User: The target is the addiction module antidote protein from Alteromonadales.

Target sequence: MTEQLTEFNPFEFMETQDEINAFLLECYQDEDPNTFVTALGQLVKLHGVSSVAEQAGLNRESMYKTFNGKTQPKWDTIVRVMKTLHVNMSFA

Starting nanobody, numbered sequentially along the chain: QLQLVESGGGLVQAGGSLRLSCTASGSANIMGWFRQGPGKEREFVAYITISSGSTYYADSVKGRFTISRDNAKNTLYLQMNSLKSEDTAVYYCAAMKLSSFEFDVWGKGTRVTVSS

Here is the predicted structure of the unmutated complex.
Amino acid sequence: MTEQLTEFNPFEFMETQDEINAFLLECYQDEDPNTFVTALGQLVKLHGVSSVAEQAGLNRESMYKTFNGKTQPKWDTIVRVMKTLHVNMSFA
Amino acid sequence: QLQLVESGGGLVQAGGSLRLSCTASGSANIMGWFRQGPGKEREFVAYITISSGSTYYADSVKGRFTISRDNAKNTLYLQMNSLKSEDTAVYYCAAMKLSSFEFDVWGKGTRVTVSS
């Protein structure tokens, strides 16, 4: 009973942008830099990959590759997605 | 290897309260509670981020359940108030590393029965 993996999107239960931004900051501070990329991908999935790609000016295949958690994506791609999702991280 | 052991389940009357505990043998980035009622799929109840202590709840338990953690005892709690018959379930403690975004460590569960 207890050996199953359960996919979980933490953003599903957040109600404010401040909560989203704070959680992404926590992921950014993780030792593995891909943690932030994977977390951002979960937020993209919640909003709809095709919709986010269209708004960010990116093709869908690039979005999938960017957020599979196993690549080092282009900074331009990350910035476009963050702007589309209104992600702002305060480091102060 | 991380292990989770739940306790505190039992029989309680509707309107009553119960506190569940989960002792962890290691570290995780997120810990949470899930439950599975008779003939139902497992559903999310609440989670807490270990680093910041932020808490999040399923709509069905907001205002009634409180998740918390005692860092000194490495123990996760679920305070359940104003219990209803629909809260009857086996409650599972679970843990996640942020690198995977999957709950991949689970306890064996503790049974909660809410009688009217």

Reply: All structures and binding changes here are computed predictions, and none is confirmed by measurement.

User: What do S51Y and E102S do to the nanobody?

Reply: Ser51 hydrogen-bonds to the target's Glu26, and Glu102 rests against its Glu7. The pair is predicted to be harmless but no gain, so the start remains the working design. Tyr51 still holds Glu26, through its backbone, which may explain the tolerance. Ser102 only grazes the target.

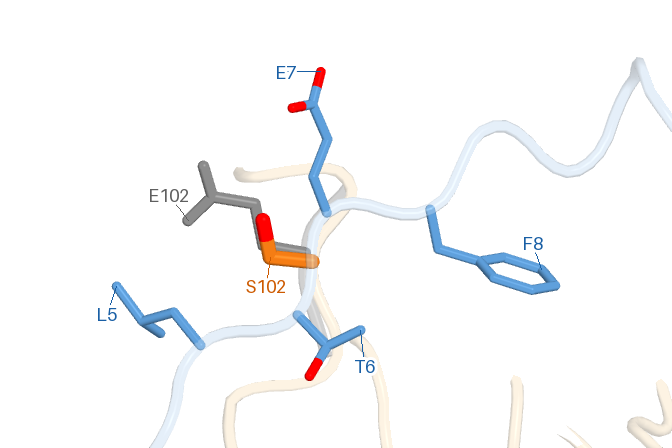
E102S is shown with the old side chain gray, the new one orange, and target Leu5 through Phe8 blue. Each close-up shows one of several predicted models, with close polar atoms joined by dashes; the description keeps to bonds found in a majority of the models.

User: What about S51A with F101M?

Reply: Ser51 bonds to target Glu26, while Phe101 lies against target Pro10, Phe23, Thr38, Ala39 and Gln42. This step is predicted to be neutral and is not kept. Ala51 touches Glu26 without the bond, and Met101 retains all those neighbours but Pro10, apparently an adequate hydrophobic substitute.

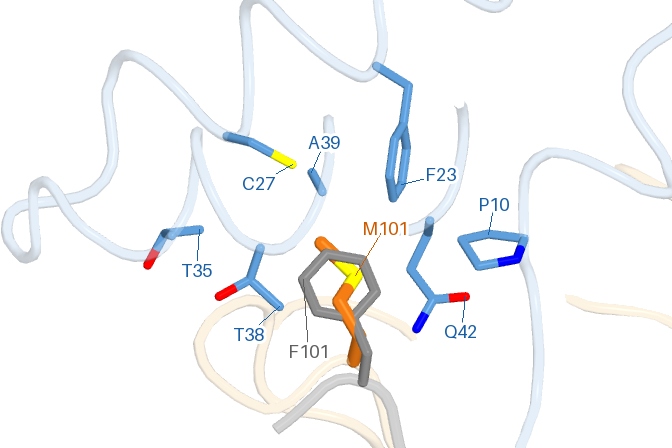
F101M is shown with target Pro10, Phe23, Thr38, Ala39 and Gln42.

User: And S51K with F101T?

Reply: These replace the same Glu26-bonding serine and broadly packed ring. Together they are predicted to be helpful, and both enter the working design. Thr101 touches target Gln42 and forms a backbone-to-backbone hydrogen bond with target Phe8. Lys51 only brushes target Glu26 and Gln29, though its positive charge may suit this acidic region. Neither swap can take the credit alone.

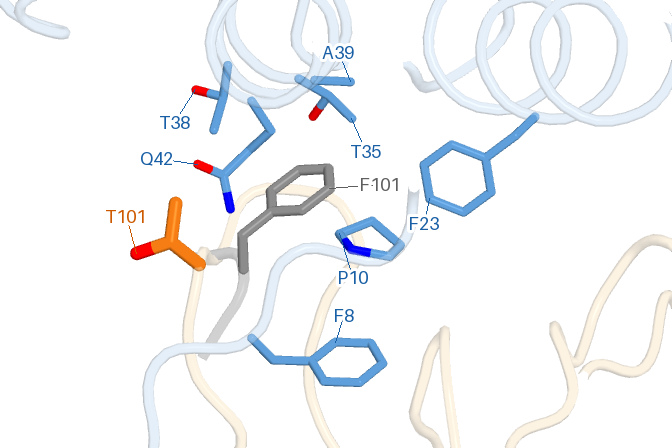
F101T appears among target Phe8, Pro10, Phe23 and Gln42.

User: How does L98D fare?

Reply: Leu98 sits against the target's Phe23 and Glu26. The swap is predicted to be very harmful and is dropped. No reliable binding pose emerges, probably because aspartate puts a negative charge beside both a hydrophobic ring and another acid.

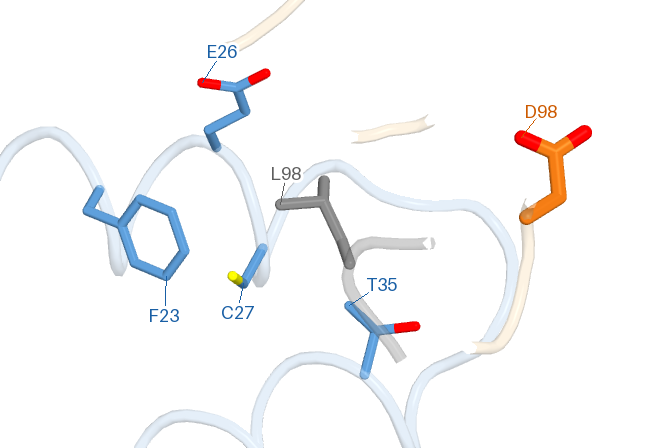
L98D is laid onto the earlier pose beside target Phe23, Glu26, Cys27 and Thr35.

User: What happens with Y47E and L98P?

Reply: Tyr47 contacts target Phe8 and Pro10 and hydrogen-bonds to the Pro10 backbone, while Leu98 meets target Phe23 and Glu26. Changing both is predicted to be harmful, so neither swap stays. The nanobody docks differently, with Glu47 bonding to target Ser50, Tyr64 and Arg60, and Pro98 meeting target Phe8 and Lys45. Replacing two hydrophobic supports may undermine the original pose.

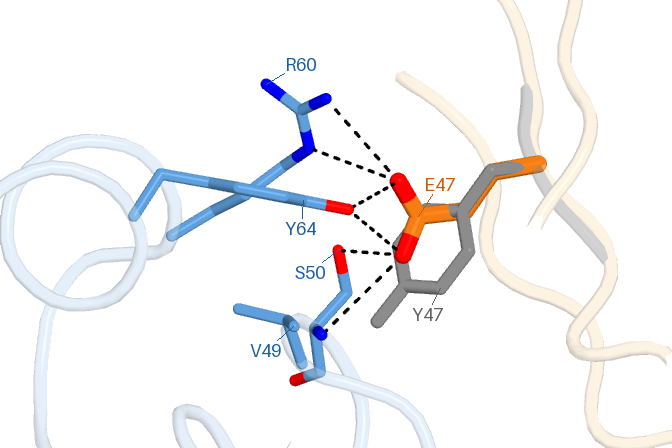
Y47E is shown near target Ser50, Arg60 and Tyr64, with the old binder laid onto the new pose.

User: Suppose the swaps are K51R and T101M.

Reply: Lys51 skims target Glu26 and Gln29, and Thr101 pairs with the target's Phe8 backbone and touches its Gln42. The combination is predicted to be harmful and is set aside. Arg51 hydrogen-bonds to Gln29, and Met101 reaches target Phe23, Thr38 and Ala39. However, the Phe8 bond disappears, as does packing by binder Ser99 and Glu102, and these losses may outweigh the gains.

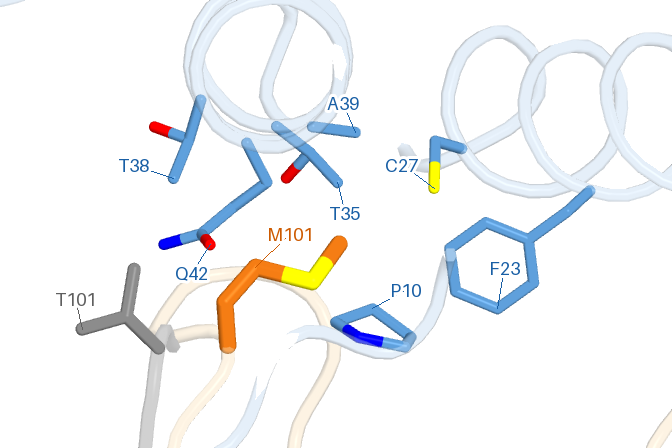
T101M is drawn with target Phe23, Thr38, Ala39 and Gln42.

User: What about T101F with D104G?

Reply: Thr101 meets target Phe8 and Gln42, while Asp104 hardly reaches target Leu5. The step is predicted to be harmless, and the working design stands. Phe101 regains its broad packing while keeping the Phe8 backbone bond, and Gly104 stays peripheral. This suggests that threonine itself is not essential at 101.

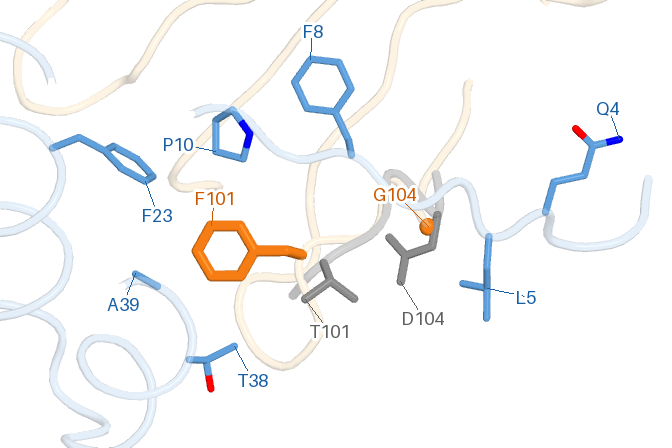
T101F and D104G are shown with target Leu5, Phe8, Pro10 and Phe23.

User: How do Y56T and S99L turn out?

Reply: Tyr56 lies against target Met14 and Glu19, and Ser99 against target Thr35. These swaps are predicted to be severely harmful and are discarded. With no dependable pose, the cause is uncertain: threonine may be too short to replace the ring, or leucine may crowd the space near Thr35.

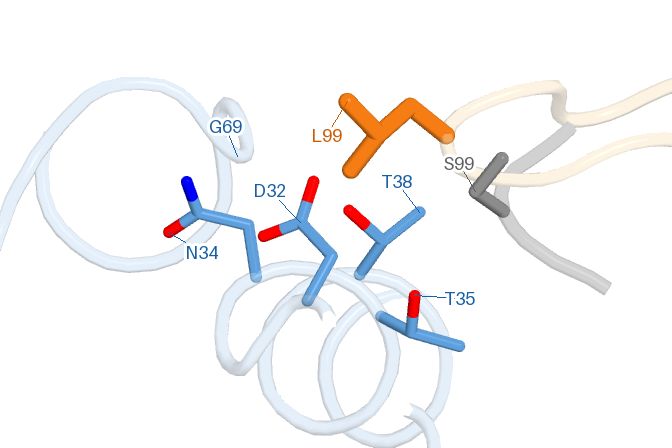
S99L appears beside target Asp32, Asn34, Thr35 and Thr38.

User: And Y47F alone?

Reply: Tyr47 touches target Phe8 and Pro10 and bonds to the latter's backbone. Removing its hydroxyl is predicted to be harmless, though with no gain the tyrosine stays. Phe47 loses the bond but keeps both packing partners and adds target Phe13, so the ring seems to be what matters.

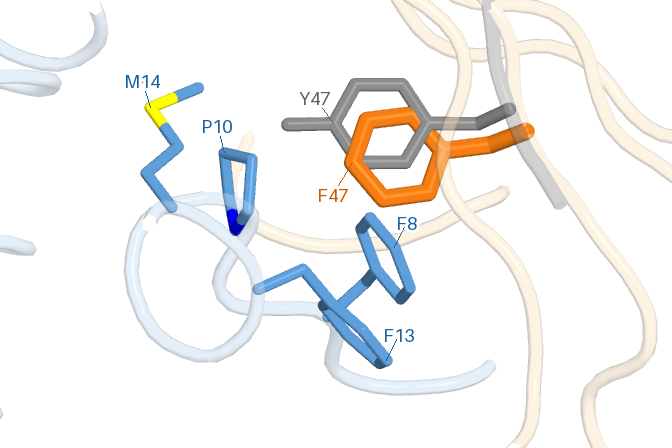
Y47F is shown with target Phe8, Pro10, Phe13 and Met14.

User: What do K51H and F103W do?

Reply: Lys51 lightly contacts target Glu26 and Gln29. Phe103 rests on target Phe8 and shares a backbone-to-backbone bond with target Thr6. The pair is predicted to be harmful and is not adopted. His51 meets Glu26, and Trp103 keeps Phe8 but loses the Thr6 bond. The larger ring may displace the backbone, or losing lysine's charge may matter.

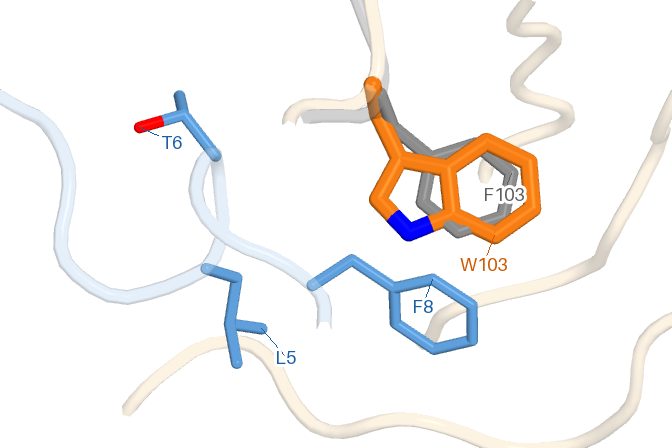
F103W is drawn beside target Leu5, Thr6 and Phe8.

User: What about I30W with T49Y?

Reply: Ile30 and Thr49 both press against the target's Phe23. This step is predicted to be highly harmful, so both originals stay. The variant has no trustworthy pose, plausibly because two bulky rings cannot fit around an already closely surrounded phenylalanine.

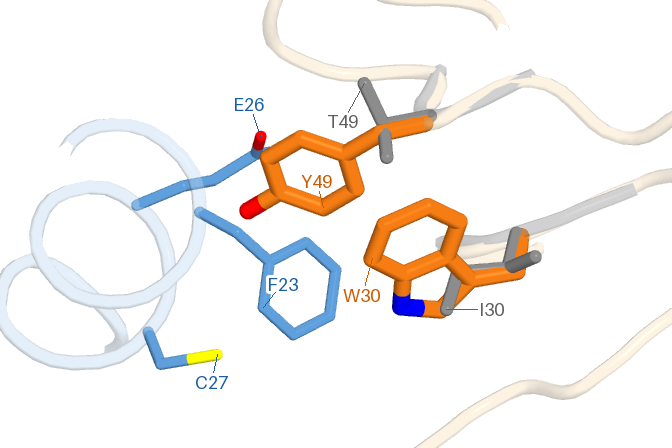
T49Y and I30W are laid onto the earlier pose near target Phe23, Glu26 and Cys27.

User: And S99A with E102D?

Reply: Ser99 touches target Thr35, and Glu102 runs along target Leu5, Thr6 and Glu7. The swaps are predicted to be harmful and are left out. Both are chemically modest, and without a reliable pose the contacts do not explain the decline.

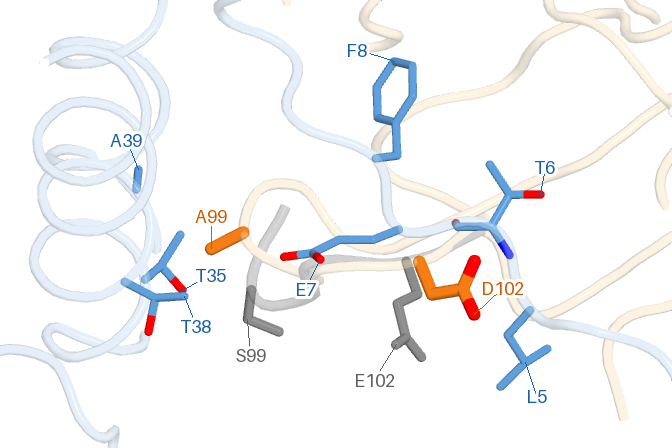
E102D and S99A appear with target Leu5, Thr6, Glu7 and Thr35.

User: What comes of T49K and Y56R?

Reply: Thr49 contacts target Phe23, and Tyr56 covers target Met14 and Glu19. Replacing them is predicted to be very harmful, and the working design is unchanged. No convincing pose is found. Although target acids lie nearby, long charged side chains probably suit these partly hydrophobic spots poorly.

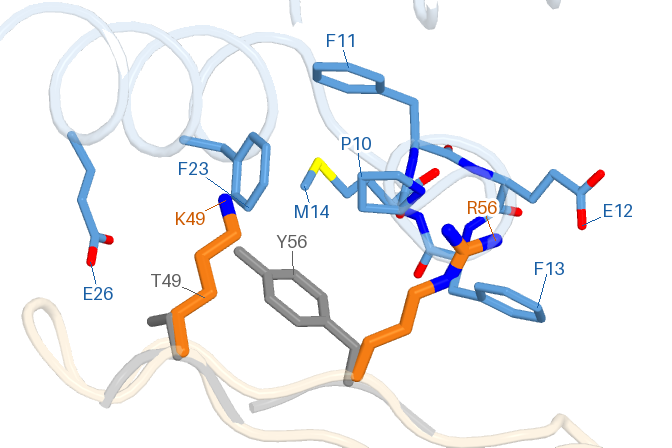
Y56R and T49K are laid onto the earlier pose with target Phe13, Met14, Phe23 and Glu26.

User: How about S52T and L98I?

Reply: Ser52 hydrogen-bonds to target Glu26, and Leu98 touches target Phe23 and Glu26. The step is predicted to be helpful, and both swaps are carried forward. Thr52 rests against Glu26 and bonds to it through both backbone and side chain, while Ile98 meets target Phe23, Thr38 and Ala39. Binder Asn29 gains a bond to target Asp30 and binder Lys51 a backbone bond to Glu26, though binder Lys62 loses its salt bridge to target Glu15. Side chains that branch near the backbone may seat these loops better.

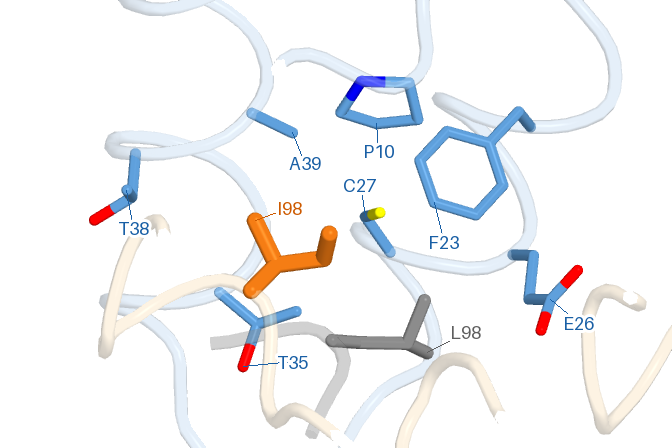
L98I is shown among target Phe23, Glu26, Thr35, Thr38 and Ala39.

User: What does E102R do?

Reply: Glu102 now only skirts the target's Leu5 through Phe8. Reversing its charge is predicted to be helpful, and Arg102 joins the working design. It too makes only glancing contact, so packing does not explain the gain. A positive charge may simply be more welcome near target Glu7.

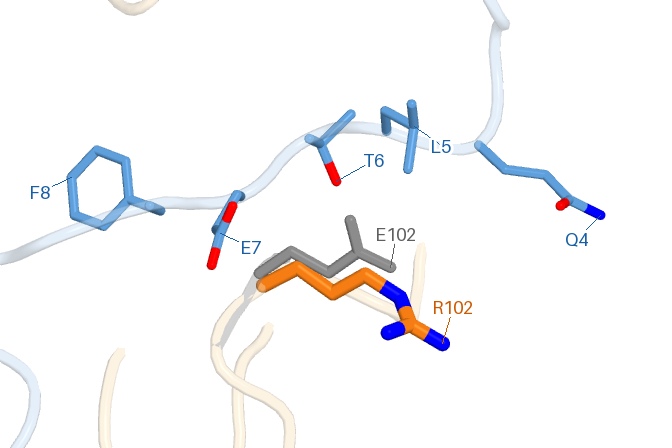
E102R is drawn alongside target Gln4 through Phe8.

User: And I50V with I98L?

Reply: Ile50 scarcely reaches target Glu26, while Ile98 nestles against target Phe23, Thr35, Thr38 and Ala39. The pair is predicted to be strongly harmful and is rejected. Val50 has no consistent target contact, and Leu98 touches just Phe23 and Glu26. Binder Asn29 loses its bond to target Asp30, and binder Lys51 and Thr52 lose their backbone bonds to Glu26. This mirrors the earlier L98I step and suggests isoleucine fits better, although both steps include a second swap.

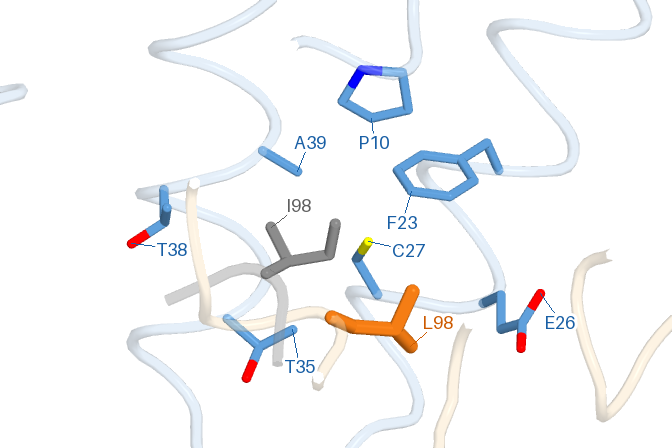
I98L appears with target Phe23, Glu26, Thr35, Thr38 and Ala39.

User: Which design comes out best, and what does this target want?

Reply: The best carries S51K, S52T, L98I, F101T and E102R. It is predicted to be far better than the start, with moderate confidence in its modelled interface.

Its sequence: QLQLVESGGGLVQAGGSLRLSCTASGSANIMGWFRQGPGKEREFVAYITIKTGSTYYADSVKGRFTISRDNAKNTLYLQMNSLKSEDTAVYYCAAMKISSTRFDVWGKGTRVTVSS

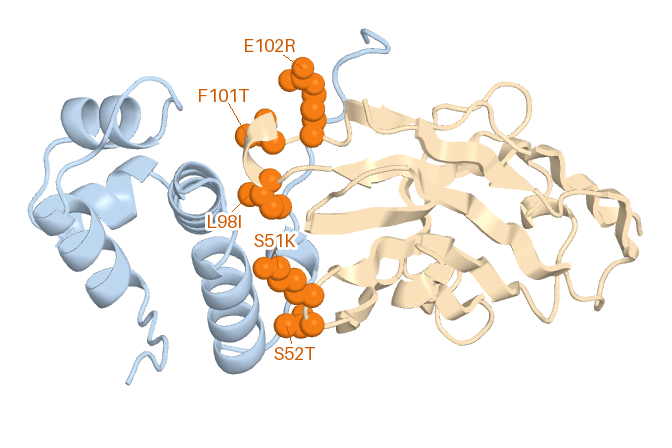
The final complex shows the target in pale blue, the binder in pale orange, and side chains changed from the start as orange spheres.

The predictions favor hydrophobic cover for two target phenylalanines. Phe8 is surrounded by binder Phe34, Phe44, Tyr47, Met96 and Phe103, with phenylalanine also serving at 47. Phe23 is met by compact, branched binder residues: Ile30, Thr49 and Ile98. The binder's Tyr56 adds a ring against target Phe13, Met14 and Glu19.

Around this core, they favor hydrogen bonds from binder Lys51 and Thr52 to target Glu26, from binder Asn29 to target Asp30, and between the backbones of binder position 101 and target Phe8. Threonine or phenylalanine suits 101, and arginine is preferred to glutamate at 102.

They disfavor aspartate at binder position 98. Paired swaps, where blame is less certain, also argue against large rings at 30 and 49, positive charges at 49 and 56, losing the ring at 47 or 56, replacing Ser99, and tryptophan at 103.